# A minibinder for a Paenibacillus BC1872 family protein

The target is a BC1872 family protein from Paenibacillus: MTLTRKEILAKKPGKELNEHVMRHIFNMKKDPEGASFTWVHEVDGDIVDWQPAYFSPSTNMSAAWEVVEKMRQNKIYMDIRVWPDEYQVLPHQDENNKLIDRWIVRSPSLPEAICKAALLAVLNL

The starting design is a minibinder of 67 residues: MDKKEFDDLVEMIGARIMWEAYGDKLKKSFKENRKEKRELSKETDIIFEAVKAVLRELLRPLLDENN

Here is the predicted structure of the unmutated complex.
Amino acid sequence: MTLTRKEILAKKPGKELNEHVMRHIFNMKKDPEGASFTWVHEVDGDIVDWQPAYFSPSTNMSAAWEVVEKMRQNKIYMDIRVWPDEYQVLPHQDENNKLIDRWIVRSPSLPEAICKAALLAVLNL
Amino acid sequence: MDKKEFDDLVEMIGARIMWEAYGDKLKKSFKENRKEKRELSKETDIIFEAVKAVLRELLRPLLDENN
């Protein structure tokens, strides 16, 4: 099941968008034998990190900033512009500090714009 | 608020409560042994469902039952 650009841009802030962020940006999954309110990162069969299920980067700016920091670790640097009635997130790829126009997202909600731009970048959409 | 939004809110608040109450203990159990992890996970999921049931009662006025 391949996530498309149109599907990402159409998603409302909320649980579904947060789960895409968890899966694709933080490489997390639900553990069927674990607590249902946690997400885990598994490497070679070992759990190496965890995240609570209430992590809400598409609606909470503190959580959204963790997405910005994760993208920075991945060498994708997110410019943020403030306009009178919306925010604009502009991702730059480290190799040439190149702005990738198709990953730019505008939204009245900065957490939403961060999450969507990060997903477009990670999935190269 | 519609039913999906209500359910998501209940789940989010409930998960926050559970993480505040049991997050450190769950993290410790992940490091120690898999049987302890499974047993604690099962126990806390029972509590999680009870917490969500109470939240549904308290938050019911926010729910738009006509979708």

Every structure and every change in binding described here is computed, not measured.

## Target Glu33, Lys15 and the strands around Trp50

The first trial makes the mutation Arg38Lys in the binder's second helix, where the arginine lies against target Glu33 and forms a salt bridge with it. The resulting binder is predicted to grip the target about as firmly as the starting design, which remains the working design. The shorter lysine keeps the positive charge but only grazes Glu33, suggesting that this salt bridge contributes little.

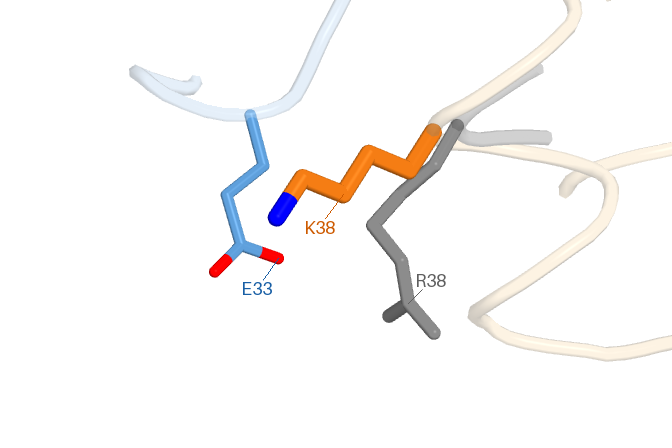
Binder mutation Arg38Lys beside target Glu33, with the old side chain in gray, the new one in orange and the target residue in blue. Each close-up shows one of several predicted models, with close polar atoms joined by dashes; the description keeps to bonds found in a majority of the models.

The next trial combines Glu11Asp and Phe30Tyr in the first helix. Binder Glu11 scarcely reaches target Lys15, while Phe30 rests on the target's strand residues Val40, Ile47 and Trp50. There is reason to expect that the pair makes binding stronger, and both mutations enter the working design.

Asp11 forms a salt bridge with Lys15. Tyr30 retains the nonpolar contacts of the ring and adds a hydrogen bond to target Asp31, as a tyrosine can where a hydrophobic patch borders a polar one. Either mutation could account for the gain, which comes even though binder Arg38 loses its salt bridge.

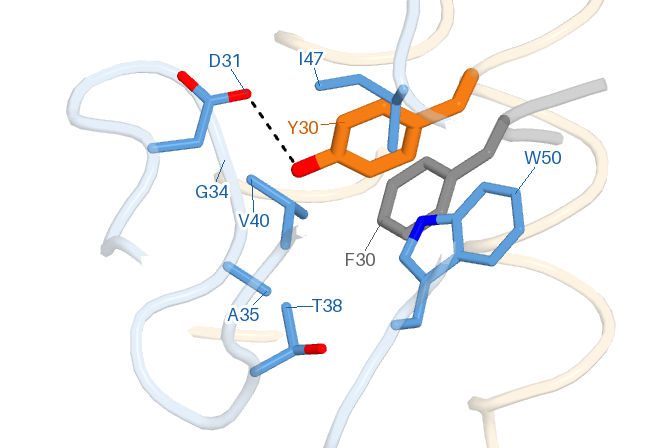
Binder mutation Phe30Tyr among target residues that include Asp31, Val40, Ile47 and Trp50.

## The first helix along target Tyr54

Ala15Val and Trp19Phe alter adjacent turns of the first helix. The alanine touches target Ala53 and Tyr54, and the tryptophan spans target Thr38, Trp50, Pro52 and Tyr54. Together these mutations are predicted to weaken binding, and neither is kept. Both new side chains retain the old partners and also reach target Phe37, while binder Tyr30 gains hydrogen bonds, so the contacts do not explain the loss. Possibly the smaller ring covers the surface less well, or the β-branched valine suits the helix less than alanine.

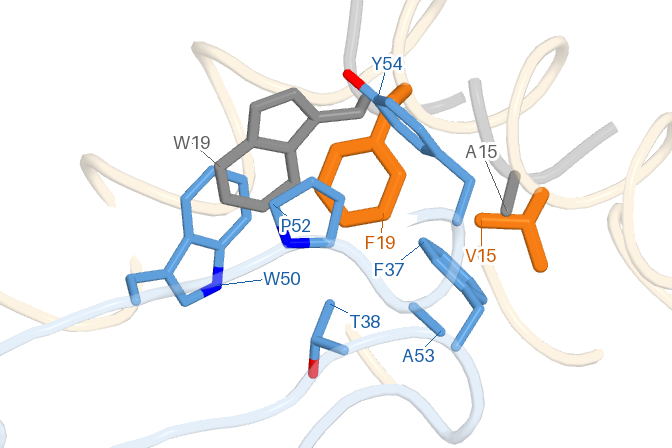
Binder mutations Trp19Phe and Ala15Val with target Phe37, Thr38, Trp50, Pro52, Ala53 and Tyr54.

Asp8Leu and Arg16Asn replace an aspartate that brushes target Lys15 and an arginine that lies on target Tyr54. They yield a binder expected to hold the target less firmly than the working design, and are set aside. Leu8 meets target Gly14 and binder Met12 reaches target Ser56, but Asn16 finds no lasting partner. Losing the arginine's contact with the tyrosine ring is a plausible cost, though it cannot be separated from the change at position 8.

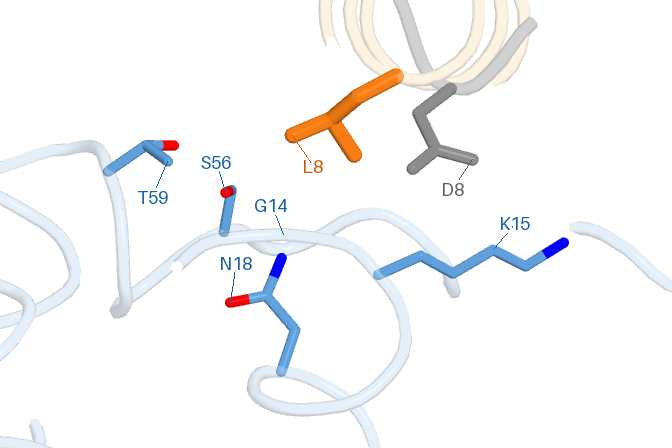
Binder mutation Asp8Leu near target Gly14, Lys15, Asn18, Ser56 and Thr59.

Glu20Phe places an aromatic ring where the binder's glutamate makes only a glancing contact with target Tyr54. The calculation points to weaker binding, so Glu20 stays. The phenylalanine makes no sustained contact with the target, and probably leaves a hydrophobic group exposed at a site better suited to a charged one.

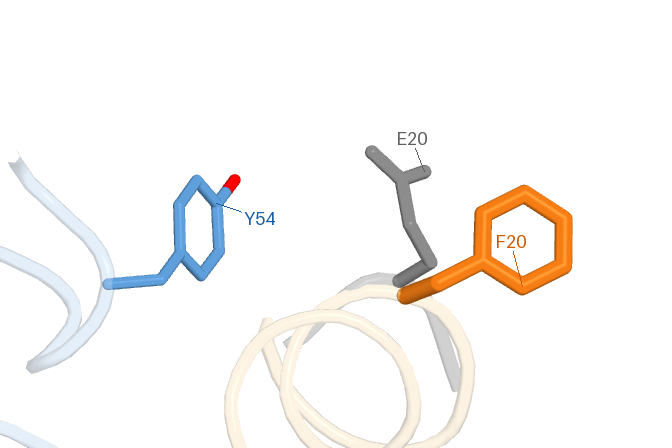
Binder mutation Glu20Phe with target Tyr54.

## Around target Phe37

Phe48Ile changes a ring in the second helix that sits against target Phe37. This mutation weakens the modelled binding and is dropped. Isoleucine still touches Phe37, but contacts shift elsewhere: binder Ala15 leaves target Ala53, for example, and binder Leu26 leaves target Ala35. A side chain that branches so close to the backbone may seat the helices differently on the target.

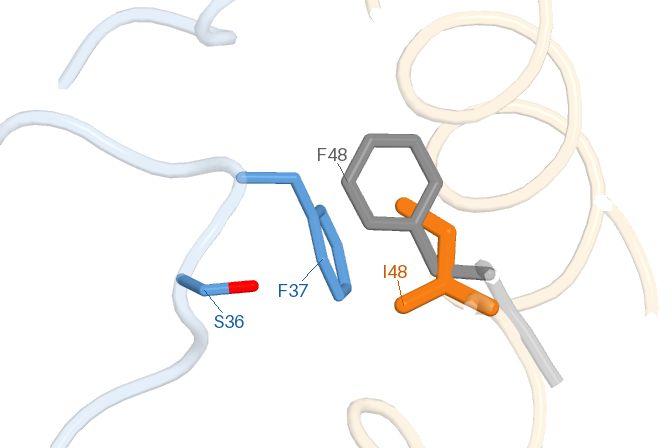
Binder mutation Phe48Ile with target Ser36 and Phe37.

Met18Phe, in the first helix, is tried together with Arg38Lys. The methionine also lies against target Phe37, and the arginine against target Glu33. The resulting binder is predicted to grip far less firmly, and the working design is unchanged. The complex cannot be modelled reliably, so there are no new contacts to read. Since Arg38Lys alone makes little difference in the starting design, suspicion falls on Met18Phe, whose rigid ring may not fit where a flexible methionine does.

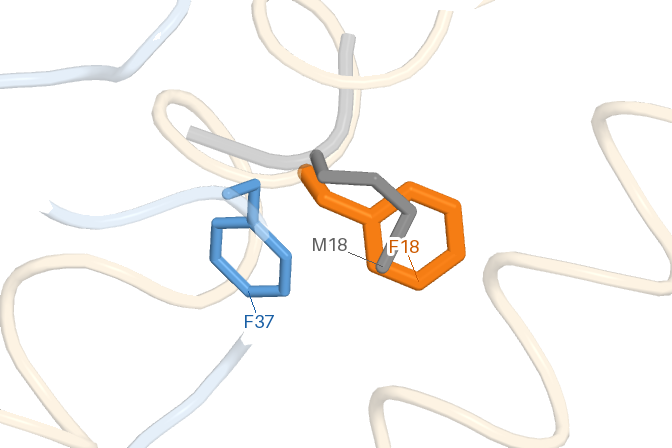
Binder mutation Met18Phe with target Phe37.

## The binder's amino terminus and the target's aromatic rings

Lys4Gln removes a positive charge near the start of the first helix, at a position with no regular partner on the target. There is reason to expect stronger binding, and Gln4 joins the working design. The glutamine makes no lasting contact either, but its neighbors engage: binder Asp2 forms a salt bridge with target Lys12, and binder Asp8 settles against target Gly14 and hydrogen-bonds to the backbone of target Lys15. The effect seems indirect, perhaps through reduced repulsion from this lysine-rich stretch of the target.

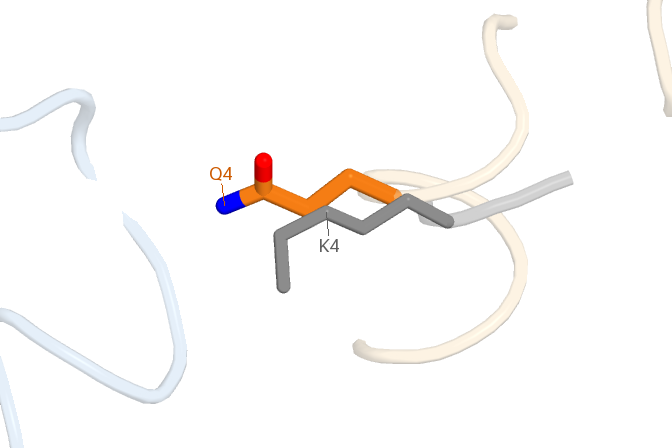
Binder mutation Lys4Gln, with no target residue near enough to be drawn.

Arg16Ala and Leu26Met change the first-helix arginine on target Tyr54 and a leucine that touches target Ala35 and Phe37. The two mutations are computed to weaken binding and are not carried forward. Ala16 still meets Tyr54, though with much less surface to offer, and Met26 keeps Ala35 but loses Phe37. Thinner coverage of either target ring could be responsible.

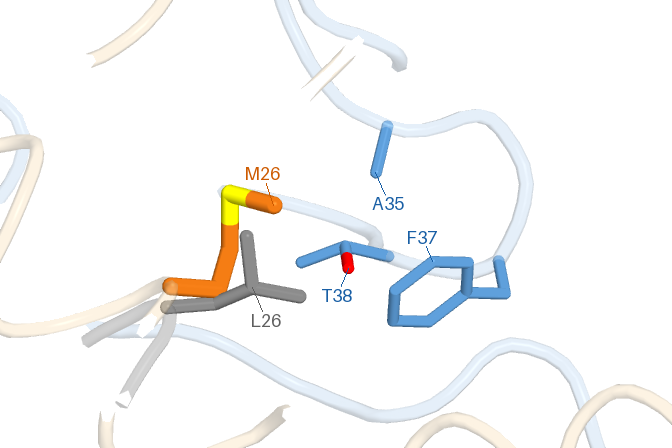
Binder mutation Leu26Met with target Ala35, Phe37 and Thr38.

Phe48Leu returns to the second-helix ring that rests on target Phe37. It yields a binder expected to hold about as firmly as the working design, which keeps its phenylalanine. Leucine maintains the contact with Phe37. Read alongside Phe48Ile, this suggests that shape matters more here than aromaticity: leucine and isoleucine are isomers, but leucine, like phenylalanine, branches one carbon farther from the backbone.

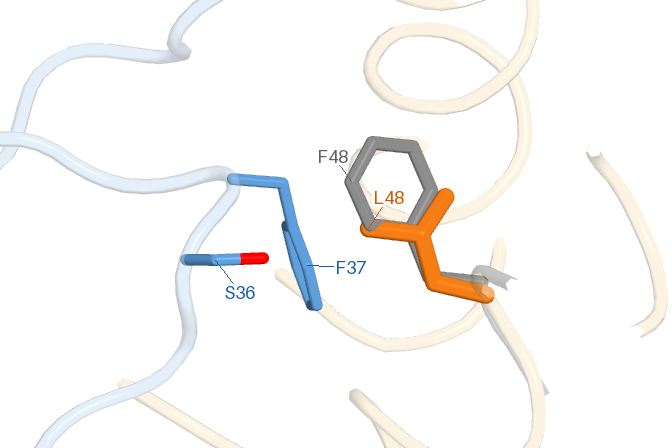
Binder mutation Phe48Leu with target Ser36 and Phe37.

## The charged sites at target Glu33 and Lys15

Arg38Met puts an uncharged side chain in place of the binder arginine that lies along target Glu33. Binding is expected to be neither stronger nor weaker, and the arginine is retained. Methionine lies against Glu33 in its turn, which supports the view that this position does not need a positive charge.

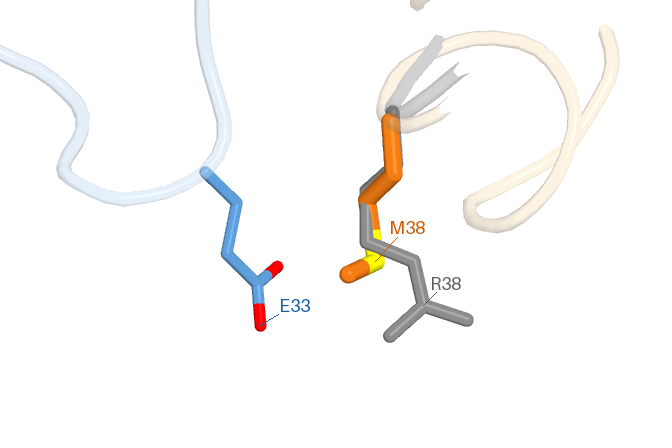
Binder mutation Arg38Met with target Glu33.

Asp8Gln alters the binder aspartate that now touches target Gly14 and Lys15 and hydrogen-bonds to the latter's backbone. The mutation weakens predicted binding and is discarded. Glutamine still touches Lys15, but the hydrogen bond and the Gly14 contact disappear, as does the salt bridge from binder Asp2 to target Lys12. A short, negatively charged side chain seems better matched to this backbone site among lysines.

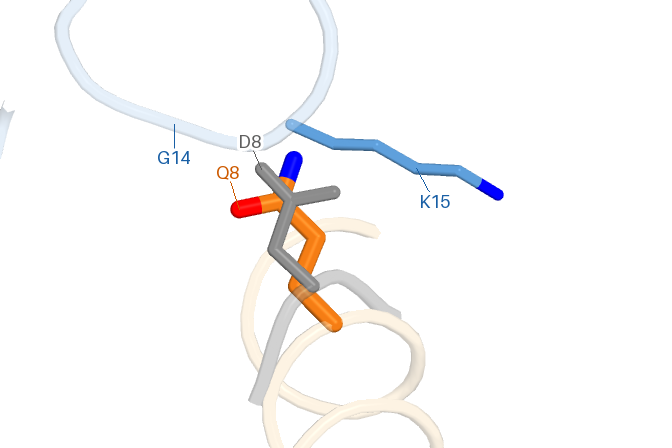
Binder mutation Asp8Gln with target Gly14 and Lys15.

Arg34Ile removes a second-helix arginine that forms a salt bridge with target Glu33. This gives a binder with a looser predicted grip, so Arg34 stays. Isoleucine hardly reaches the glutamate, and binder Lys37 loses its own salt bridge to it. Charge appears to matter more at position 34 than at position 38, although β-branching in the helix may add to the cost.

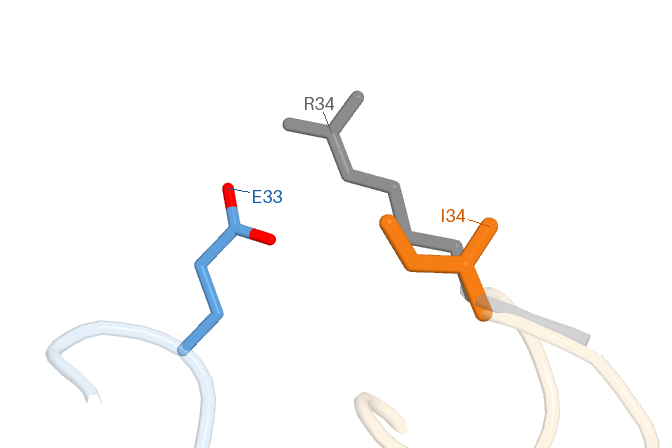
Binder mutation Arg34Ile with target Glu33.

Asp8Glu and Asp11Trp change both binder aspartates at target Lys15, the first bonded to its backbone and the second paired with its charge. There is reason to expect weaker binding, and both aspartates are kept. Glu8 and Trp11 each touch Lys15, and the tryptophan also reaches target Ala53, but the hydrogen bond and salt bridge are gone, along with the pairing of binder Asp2 with target Lys12. Added bulk apparently does not repay the lost polar interactions, though each mutation's share is unknown.

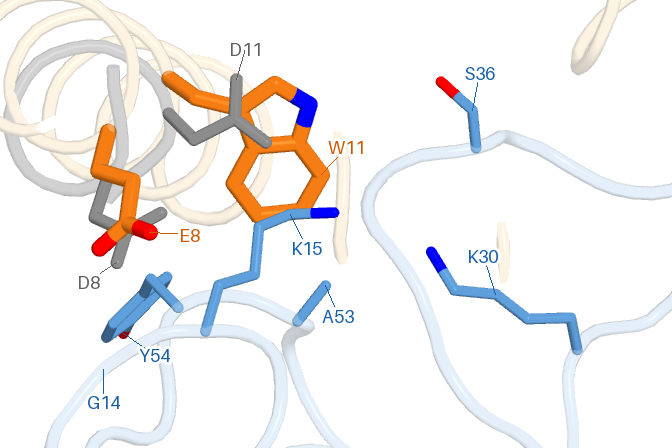
Binder mutations Asp11Trp and Asp8Glu with target residues that include Gly14, Lys15, Ala53 and Tyr54.

Arg38Lys is now tried alone in the working design, where the arginine touches target Glu33 without a salt bridge. The mutation leaves predicted binding essentially as it is and is not adopted. Lysine keeps the contact with Glu33. This tolerance adds to the case that Met18Phe causes the large loss when the two are combined.

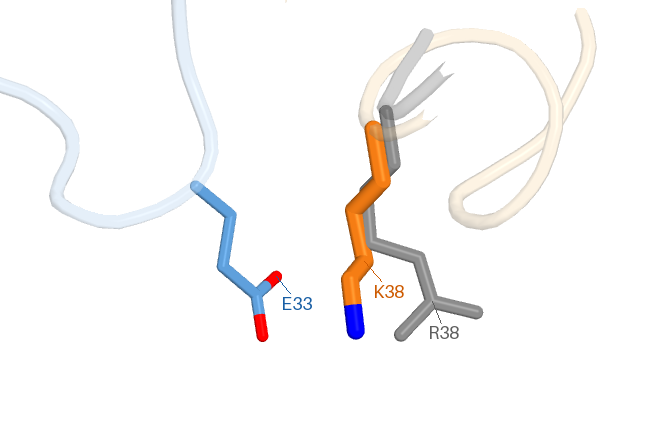
Binder mutation Arg38Lys with target Glu33.

## The target loop from Asp31 to Ser36

Arg16Trp and Ser41Asp make one change in each helix. The arginine lies on target Tyr54, while the serine nestles against target Gly34 and Ala35 and hydrogen-bonds to the Ala35 backbone. The pair yields a binder predicted to grip less firmly, and is left behind. Both new residues keep those contacts, but the surroundings rearrange. Binder Tyr30, for instance, trades its hydrogen bond with target Asp31 for one to the backbone of target Ile47, and binder Leu26 leaves Ala35. The contacts offer no clear explanation, though a new negative charge beside an acidic loop may be unfavorable.

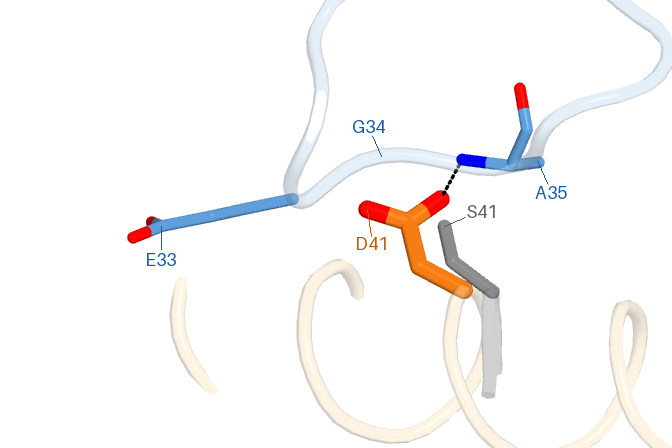
Binder mutation Ser41Asp with target Glu33, Gly34 and Ala35.

Asp45Tyr lies one turn farther along the second helix, where the aspartate touches target Ala35 and Ser36 and hydrogen-bonds to both the backbone and the side chain of that serine. Binding is expected to be far weaker, and Asp45 stays. The tyrosine touches only target Gly34, and the distant polar contacts of binder Asp2 and Asp8 are lost too, although binder Trp19 gains hydrogen bonds. The compact carboxylate probably anchors the loop in a way that a bulky phenol cannot.

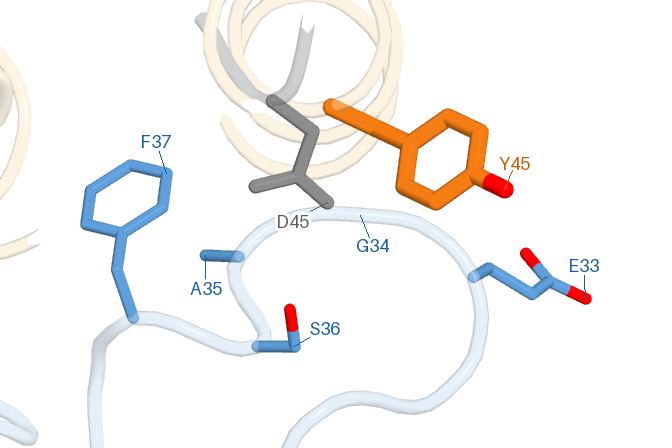
Binder mutation Asp45Tyr with target Glu33, Gly34, Ala35, Ser36 and Phe37.

Lys37Tyr replaces a second-helix lysine that forms salt bridges with target Asp31 and Glu33. This mutation is predicted to strengthen binding, and it enters the working design. Tyr37 hydrogen-bonds to target Asp31 and Trp50 and lies against target Gly34, Ile47 and Trp50. Nearby, binder Tyr30 gains hydrogen bonds to target Asp46 and the Ile47 backbone. Covering nonpolar surface while satisfying polar partners probably outweighs the lost salt bridges, including that of binder Asp2.

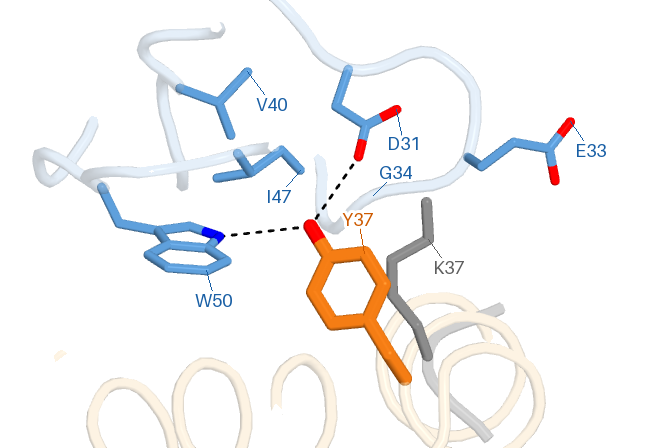
Binder mutation Lys37Tyr with target Asp31, Glu33, Gly34, Val40, Ile47 and Trp50.

## The interface as a whole

The best design carries Lys4Gln, Glu11Asp, Phe30Tyr and Lys37Tyr. It is predicted to bind far better than the starting design, and its interface is modelled with confidence.

Its sequence is: MDKQEFDDLVDMIGARIMWEAYGDKLKKSYKENRKEYRELSKETDIIFEAVKAVLRELLRPLLDENN

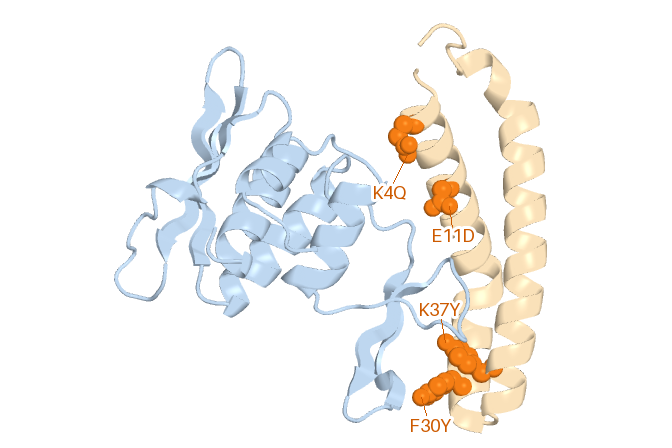
The whole final complex, with the target in pale blue, the binder in pale orange and the side chains that differ from the start as orange spheres.

The predictions favor a binder that covers the target's strands around Ile47 and Trp50 with aromatic side chains. Tyrosines at binder positions 30 and 37 combine that packing with hydrogen bonds, and Trp19 extends the cover toward target Tyr54, where binder Met12, Ala15 and Arg16 also lie. Target Phe37 calls for well-fitted nonpolar partners: Met18, Leu26, and phenylalanine or leucine at position 48. The preferences at positions 11, 15, 16, 18, 19, 26, 30 and 41 rest on paired mutations and are less certain.

Against the target's backbone, the favored side chains are short and polar, above all binder Asp45 at target Ser36, along with Ser41 at target Ala35 and Asp8 at target Lys15. Near the target's lysines, the predictions favor an acidic Asp11 and a neutral residue in place of Lys4. They also favor keeping Arg34, which pairs with target Asp46 in the final design, whereas position 38 accepts arginine, lysine or methionine.

The changes to avoid, on these predictions, are a bulky ring at binder position 45 and probably at 18, isoleucine at 34 or 48, a larger replacement for Asp8, and a hydrophobic ring at position 20, where it finds nothing on the target to cover.